# Minibinder against an aldehyde-activating protein: mutation notes

The target is an aldehyde-activating protein from a Gammaproteobacteria bacterium; the sequence used here may be one domain of it. Structures and outcomes alike are computed: each statement about binding is a prediction that rests on scoring a modelled interface, not on a measurement.

Target sequence: MTASSEVSFRCPWWLGIYGKPEKKWCGGEAISTDLKEFTIMNLEGGCFCGSIRYRITEGSYPSANCHCTMCRRTSAAAYVSWIVVPTKDFDYVQGEPEVLQSSSHGTRYFCGSCGTPVACVLAEHPDVIDVTICSLDDPGQHPPQSDVHTDTRLSWV

Starting design, 65 residues: QPKYTPDQAAVLGRMAEMKLHGQDPDELLDPNGPKVREYIEMADKAYGATEDEAKRIIEEERAKQ

Predicted starting complex, target first:
Amino acid sequence: MTASSEVSFRCPWWLGIYGKPEKKWCGGEAISTDLKEFTIMNLEGGCFCGSIRYRITEGSYPSANCHCTMCRRTSAAAYVSWIVVPTKDFDYVQGEPEVLQSSSHGTRYFCGSCGTPVACVLAEHPDVIDVTICSLDDPGQHPPQSDVHTDTRLSWV
Amino acid sequence: QPKYTPDQAAVLGRMAEMKLHGQDPDELLDPNGPKVREYIEMADKAYGATEDEAKRIIEEERAKQ
């Protein structure tokens, strides 16, 4: 009867201001009421089961849909939407992903418990991490800005 | 002219690499072509980078190929 309570793991939006390393803001002192839902770009996310949580530093970042065959097969999806950030702006705040060396160049990170793809790092760009938009808490706020690897796009996408 | 930070340049370089990889190279040779315009618009939306700075990043990534 109460089996639909999986969505209750999320903190309320007013508690989602995770700028402090101490992690005491969830349930702590009052959050400023002057904040508007569009003035904070807290990019937090995690896997389906909640074992992995991450945070991206507030800011603006480019994004793209990747249609390459590796993205399609590793996620079993028509394409994967990525937000692309400096590695120093990305932090795991709970849990650790499993690691897949998907090629000599690419390392993919995913939840070992539920399978959610989280991130990918290329050896040629170790200071940049690609993060799956669909693992963000609010993916609708981060529409991909472009498409890449369109030479292998499925004809029906 | 404003310049993007090293972190922004690294991210835009990664985006440029994805645009170049597996694409028809002729589509990215035209600096006024639709694929280059798409990249420039993305870079401007994300970081406000000028057109010249975004084109320079594409050329740097192309030279690595």
């Amino acid at each position: 009867m109460t089996a639909s309570s999986e969505v209750s793991f999320r903190c309320p939006w007013w508690l989602g201001i995770y700028g402090k390393p101490e992690k005491k803001w969830c349930g702590g002192e009052a959050i400023s009421t002057d904040l508007k839902e569009f003035t904070i770009m807290n990019l937090e996310g995690g896997c389906f089961c909640g074992s992995i949580r991450y945070r991206i530093t507030e800011g603006s970042y480019p994004s793209a849909n990747c249609h390459c065959t590796m993205c399609r097969r590793t996620s079993a999806a028509a394409y994967v939407s990525w937000i692309v950030v400096p590695t120093k702006d990305f932090d795991y705040v709970q849990g650790e992903p499993e690691v897949l060396q998907s090629s000599s160049h690419g390392t993919r990170y995913f939840c070992g418990s539920c399978g959610t793809p989280v991130a990918c790092v290329l050896a040629e760009h170790p200071d940049v991490i690609d993060v799956t938009i669909c693992s963000l808490d609010d993916p609708g706020q981060h529409p991909p800005q472009s498409d890449v690897h369109t030479d292998t796009r499925l004809s029906w996408v | 002219q404003p310049k993007y930070t090293p972190d922004q340049a690294a991210v835009l370089g990664r985006m440029a690499e994805m645009k170049l990889h597996g694409q028809d190279p002729d589509e990215l040779l035209d600096p006024n072509g639709p694929k280059v315009r798409e990249y420039i618009e993305m870079a401007d939306k994300a970081y406000g980078a000028t057109e010249d700075e975004a084109k320079r990043i594409i050329e740097e990534e192309r030279a690595k190929q």

The starting design is a small helical protein that meets the target mostly through helix 1 and helix 3. On helix 1, D7 forms a salt bridge with target K88, V11 and M15 pack against a greasy patch around P62 and V84, and R14 pairs with target D130. E17 sits near target E124, a like charge. M18 and K19 reach V148. On helix 3, M42, A46 and Y47 cover the target loop around Y61 and P62. Each step below is compared with the parent sequence, meaning the best design so far.

## Step 1: R14H, K19M, A46T

R14 packs on target V84, L122, H125 and V128 and forms a salt bridge with D130. K19 hydrogen-bonds to the backbone of D147 and packs on V148. A46 touches Y61 and P62, and its own backbone hydrogen-bonds to S60.

With R14H, K19M and A46T applied, binding to the target is presumably enhanced, and the triple mutant becomes the parent sequence. H14 keeps a hydrogen bond to D130, M19 still packs on V148, and T46 keeps only P62. The pose also shifts, bringing E17 against E124 and H125. An uncharged side chain at 19 probably suits V148 better than lysine, but the three mutations are not separated.

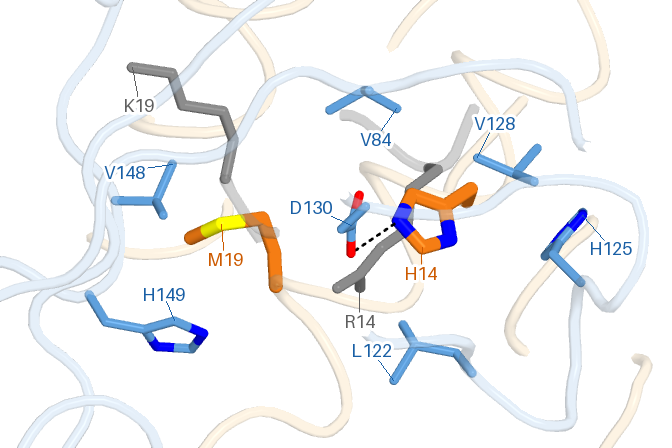
Close-up of R14H and K19M, old side chains gray, new ones orange and target residues blue, including L122, H125, D130 and V148. Each close-up shows one of several predicted models, with close polar atoms joined by dashes; a bond that most other predictions lack is treated as absent in the text.

## Step 2: A10V, G13L

Both positions are on helix 1 and have small residues that only graze the target: A10 near H125, D127 and V128, G13 near H125.

The A10V, G13L variant should bind the target far less tightly than the parent sequence, which stays in place. The model finds no placement it trusts, so there are no new contacts to read. The likely problem is bulk, since both new side chains are larger where the helix already runs close to the target.

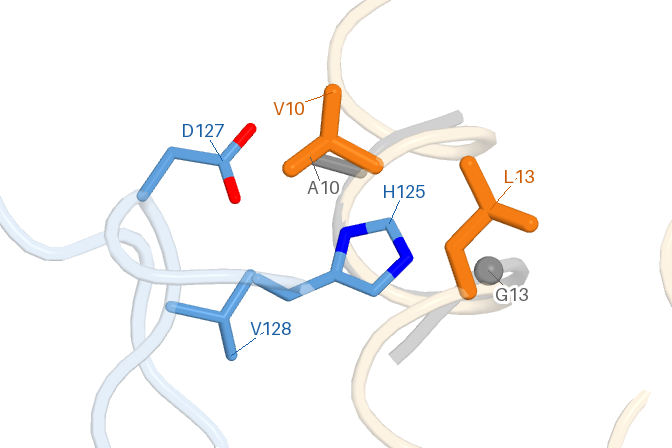
Close-up of A10V and G13L, laid onto the earlier design's pose, with target H125, D127 and V128.

## Step 3: G13W, H14K, H21T

G13 again only grazes H125. H14 packs on L122, H125, V128 and D130, with a hydrogen bond to D130. H21, in the loop after helix 1, rests on H105.

Put simply, G13W, H14K and H21T together are predicted to make this binder stick to the target much less tightly, and the parent sequence is kept. No reliable pose emerges. Tryptophan in place of glycine adds a great deal of bulk, a plausible cause, though the other two changes could contribute.

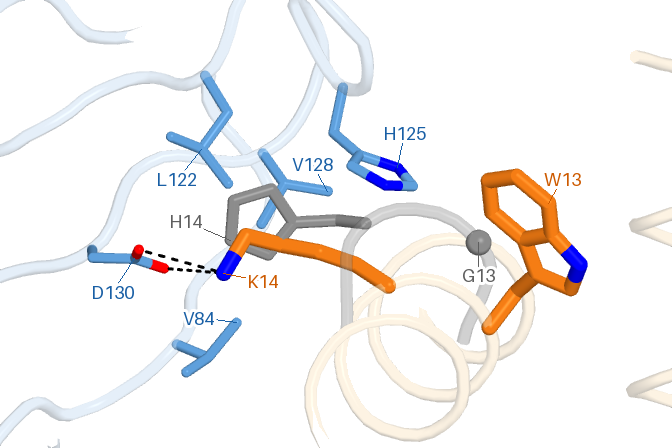
Close-up of H14K and G13W with target V84, L122, H125, V128 and D130.

## Step 4: E17P, M19K, E61L

E17 packs on E124 and H125 while its charge sits close to that of E124. M19 packs on V148. E61, on helix 4, packs on H125 and hydrogen-bonds to it.

With E17P, M19K and E61L, predicted binding weakens greatly, and the parent sequence is unchanged. The modelled complex is too uncertain to yield contacts. Proline tends to break a helix, and position 17 is within helix 1, so it is a reasonable suspect, but the loss of E61's polar group is not ruled out.

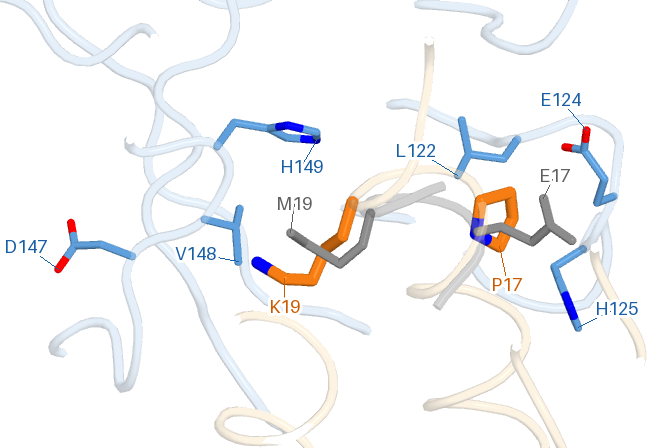
Close-up of M19K and E17P, laid onto the earlier design's pose, with target residues including L122, E124, H125 and V148.

## Step 5: D7Y, E17D, K45P

D7 packs on P86 and forms a salt bridge with K88, with the like charge of D89 nearby. E17 has the contacts described in step 4. K45, on helix 3, hydrogen-bonds to the backbone of Q145.

Annotation for the binder: D7Y, E17D and K45P together are predicted to make it bind the target far worse, so the parent sequence carries on. Again the interface cannot be placed with confidence. D7Y removes the charge that faces K88 and K45P puts a proline in a helix; either could do harm, and the step does not tell them apart.

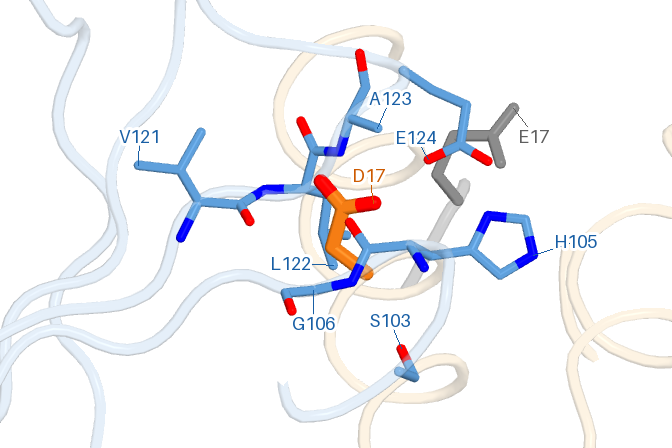
Close-up of E17D, laid onto the earlier design's pose, with target residues including H105, L122 and E124.

## Step 6: D7E, V11A, M19F

D7 holds its salt bridge with K88. V11 packs on P62, V84 and P86, and M19 packs on V148.

Predicted binding affinity following D7E, V11A and M19F turns out much lower, and the parent sequence remains. No dependable pose is available. Glutamate keeps the negative charge, so a lost charge at 7 cannot be the reason; which of the three mutations is responsible stays open.

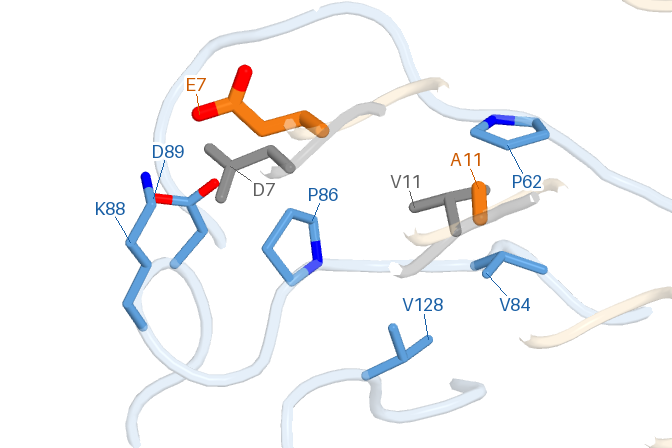
Close-up of D7E and V11A with target residues including P62, V84, P86 and K88.

## Step 7: H14M

This mutation stands alone. H14 packs on L122, H125, V128 and D130 and hydrogen-bonds to D130.

With H14M applied, binding to the target is presumably reduced, and by a wide margin; H14 stays in the parent sequence. The model gives no trustworthy contacts for M14. Methionine is similar in reach but cannot offer D130 a comparable polar partner, which probably explains much of the loss.

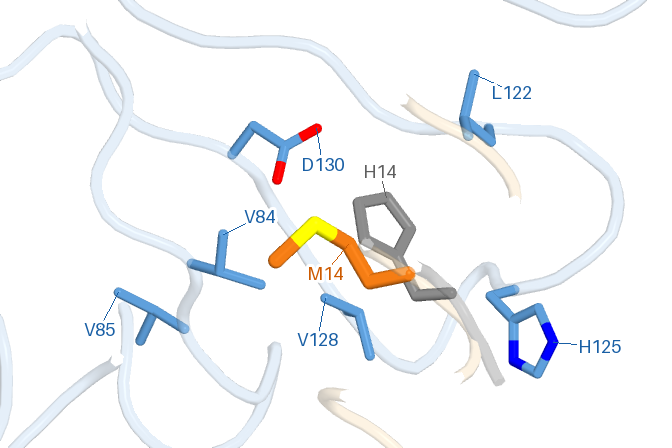
Close-up of H14M, laid onto the earlier design's pose, with target residues including L122, H125, V128 and D130.

## Step 8: E17Y, K45R

E17 packs on E124 and H125 with its charge close to E124. K45 hydrogen-bonds to the backbone of Q145.

The E17Y, K45R variant should bind the target more tightly than the parent sequence, by prediction, and replaces it. Y17 packs on L122, E124 and H125, while R45 has no lasting contact. The pose shifts, and D7, V11 and H14 gain contacts with K88, V85 and V84. Tyrosine removes the like charge beside E124 and adds an aromatic surface, a likely benefit, although K45R came with it.

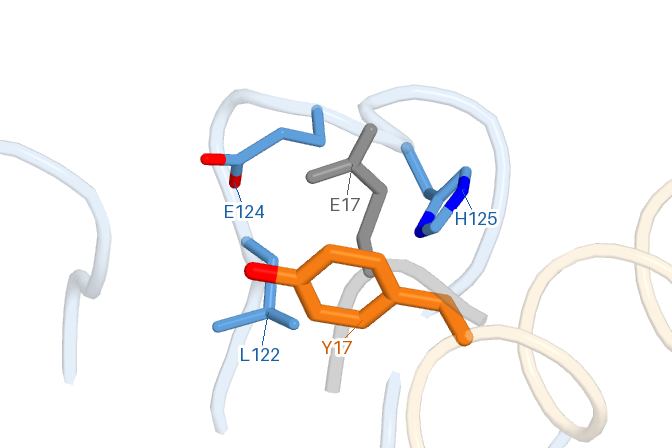
Close-up of E17Y with target L122, E124 and H125.

## Step 9: E59R

E59 is on helix 4 and has no lasting contact with the target.

Put simply, E59R is predicted to make this binder stick to the target much less tightly, and the parent sequence is retained. R59 makes no target contact either. The pose moves: K35 now reaches H149, while D7, V11 and H14 lose the contacts with K88, V85 and V84 gained in step 8. Those losses fit a weaker interface, but the contacts do not show why a distant charge swap would cause them.

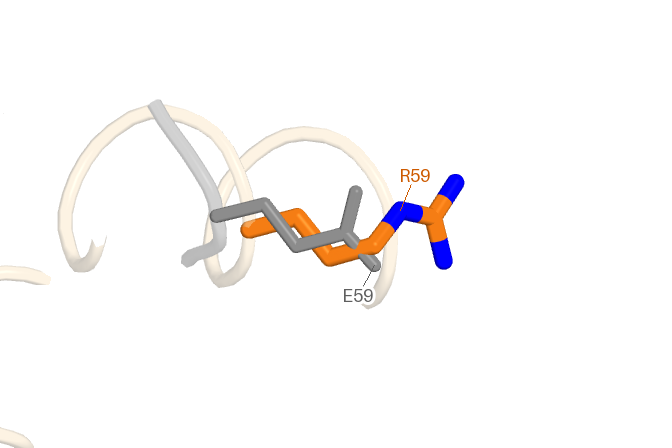
Close-up of E59R, the old binder laid onto the new pose, with no target residue close enough to be drawn.

## Step 10: V11A, H14Y

V11 packs on P62, V84, V85 and P86. H14 packs on V84, L122, H125, V128 and D130, with hydrogen bonds to H125 and D130.

With V11A and H14Y, predicted binding weakens greatly, and the parent sequence stands. No pose is reliable enough to read. Alanine offers less greasy surface to the patch around V84 and P86, which may matter, but H14Y changes a key contact at the same time.

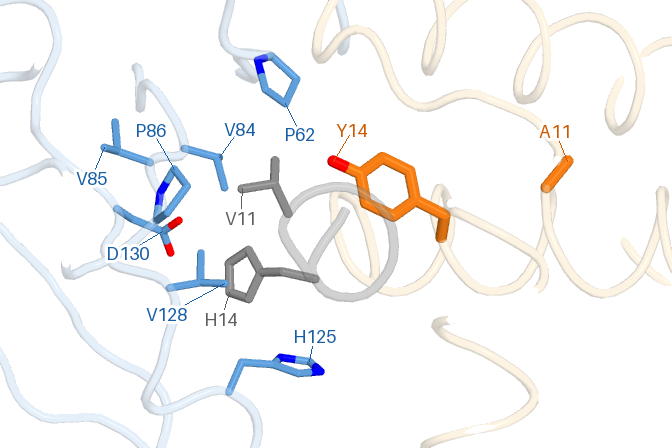
Close-up of H14Y and V11A, laid onto the earlier design's pose, with target residues including V84, P86, H125 and D130.

## Step 11: T46V

T46, on helix 3, packs on target Y61 and P62.

Annotation for the binder: T46V is predicted to make it bind the target worse, so threonine stays. V46 packs on S60 as well as Y61 and P62, so the contacts do not explain the drop. Valine does lack threonine's hydroxyl, a possible but unproven factor beside a polar serine.

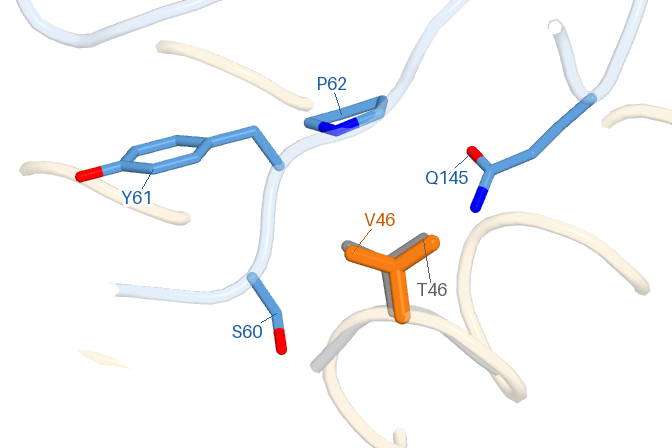
Close-up of T46V with target S60, Y61, P62 and Q145.

## Step 12: G33N

G33 is in a loop, with no lasting contact with the target.

Predicted binding affinity following G33N turns out higher, and N33 joins the parent sequence. N33 does not touch the target itself. Elsewhere, H21 now packs on H149 and the backbone of T46 hydrogen-bonds to S60. Asparagine is less flexible than glycine, so a steadier loop may be helping indirectly.

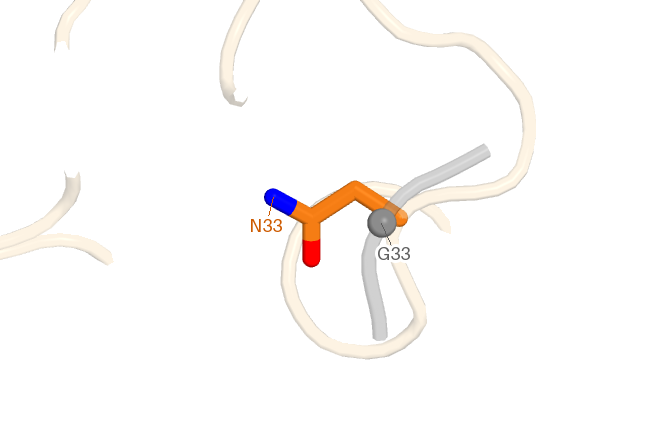
Close-up of G33N, with no target residue close enough to be drawn.

## Step 13: Y47S

Y47, on helix 3, packs on S60, and its side chain hydrogen-bonds to the backbone of S60.

With Y47S applied, binding to the target is presumably reduced, and the parent sequence is kept. S47 has no lasting target contact, T46 loses its contacts with S60, and V11 loses V84. Serine is probably too small to replace the tyrosine.

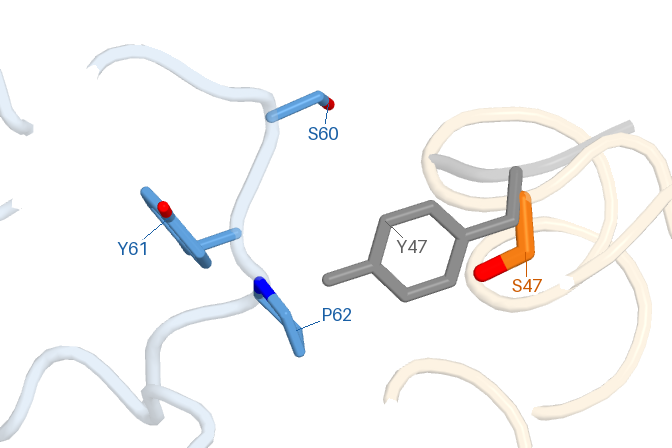
Close-up of Y47S with target S60, Y61 and P62.

## Step 14: Y47M

The same tyrosine, with the same contacts to S60, is changed to a longer, greasy side chain.

The Y47M variant should bind the target far less tightly than the parent sequence, according to the model, and Y47 remains. M47 only brushes S60 and P62, and T46 no longer packs on S60. Methionine has neither the aromatic ring nor the hydroxyl, which likely accounts for the lost hold.

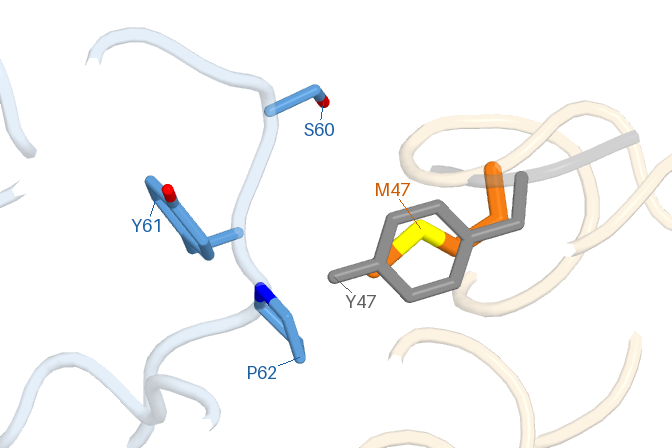
Close-up of Y47M with target S60, Y61 and P62.

## Step 15: L28A

L28 is on helix 2, with no lasting contact with the target.

Put simply, L28A is predicted to make this binder stick to the target more tightly, and it is carried forward. A28 makes no target contact, and no other contact is seen to change, so the interface offers no explanation.

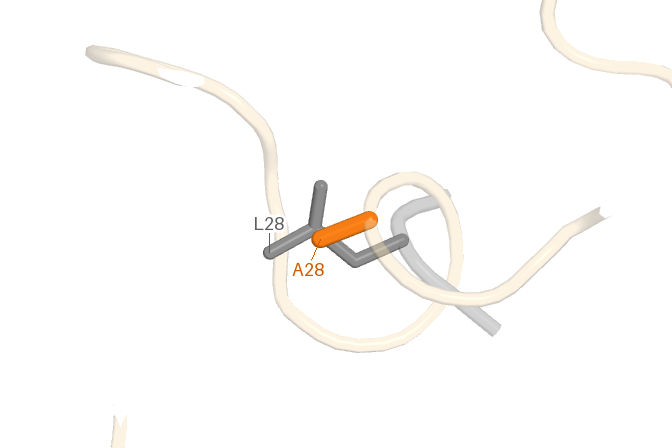
Close-up of L28A, with no target residue close enough to be drawn.

## Step 16: D7L, R45Q

D7 packs on P86 and K88 and forms the salt bridge with K88. R45 only grazes Q145.

With D7L and R45Q, predicted binding weakens greatly, and the parent sequence is unchanged. L7 still packs on P86 and K88, but the salt bridge is gone; Q45 touches nothing lasting, and V11 loses V85. The missing negative charge opposite K88 is the likelier cause, though the mutations were made together.

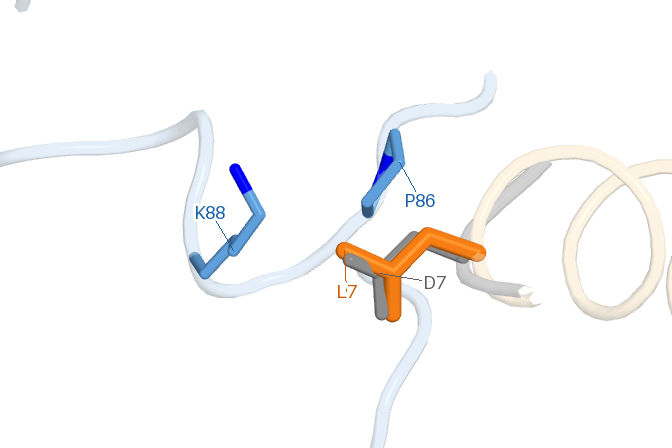
Close-up of D7L with target P86 and K88.

## The final design

The best design is the parent sequence left by step 15. It carries R14H, E17Y, K19M, L28A, G33N, K45R and A46T, and is predicted to bind far better than the starting design, with a confident modelled interface.

Final sequence: QPKYTPDQAAVLGHMAYMMLHGQDPDEALDPNNPKVREYIEMADRTYGATEDEAKRIIEEERAKQ

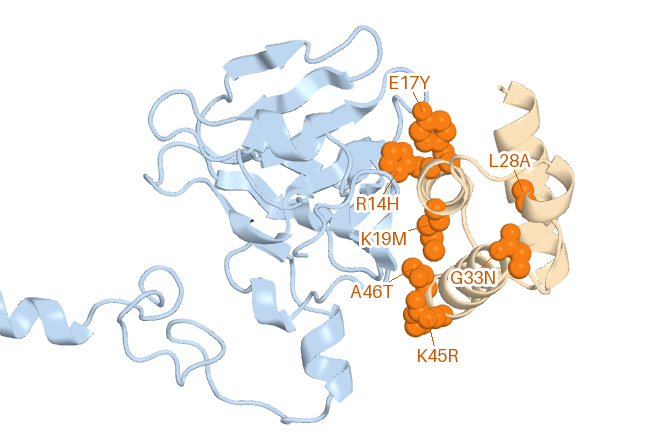
The whole final complex, target pale blue and binder pale orange, with the side chains that differ from the start as orange spheres.

## What this target wants from a binder

The predictions favor a helix 1 that matches the target's alternating charged and greasy surface. Position 7 appears to need a negative charge facing K88: aspartate is in every improved design, and both uncharged replacements came with large losses, though never alone. Glutamate also failed, in a group, so it is not a proven substitute. Position 11 suits valine against P62, V85 and P86; alanine failed twice, each time in company.

Position 14 wants a polar side chain that can engage D130 while packing on L122 and H125. Histidine does this best so far, and methionine alone is clearly disfavored. Position 17 seems to favor an aromatic residue over an acid beside E124, and position 19 an uncharged, greasy one against V148, but both gains came with other changes. Small residues at 10 and 13 look safest, since larger ones appeared only in failed groups.

On helix 3, Y47 is the clearest anchor: both replacements, each tested alone, lose its hold on S60. Threonine at 46 is preferred to valine. Prolines within the helices are best avoided. Finally, positions away from the interface still count, as G33N, L28A and E59R show, and contacts alone do not predict which way they will go.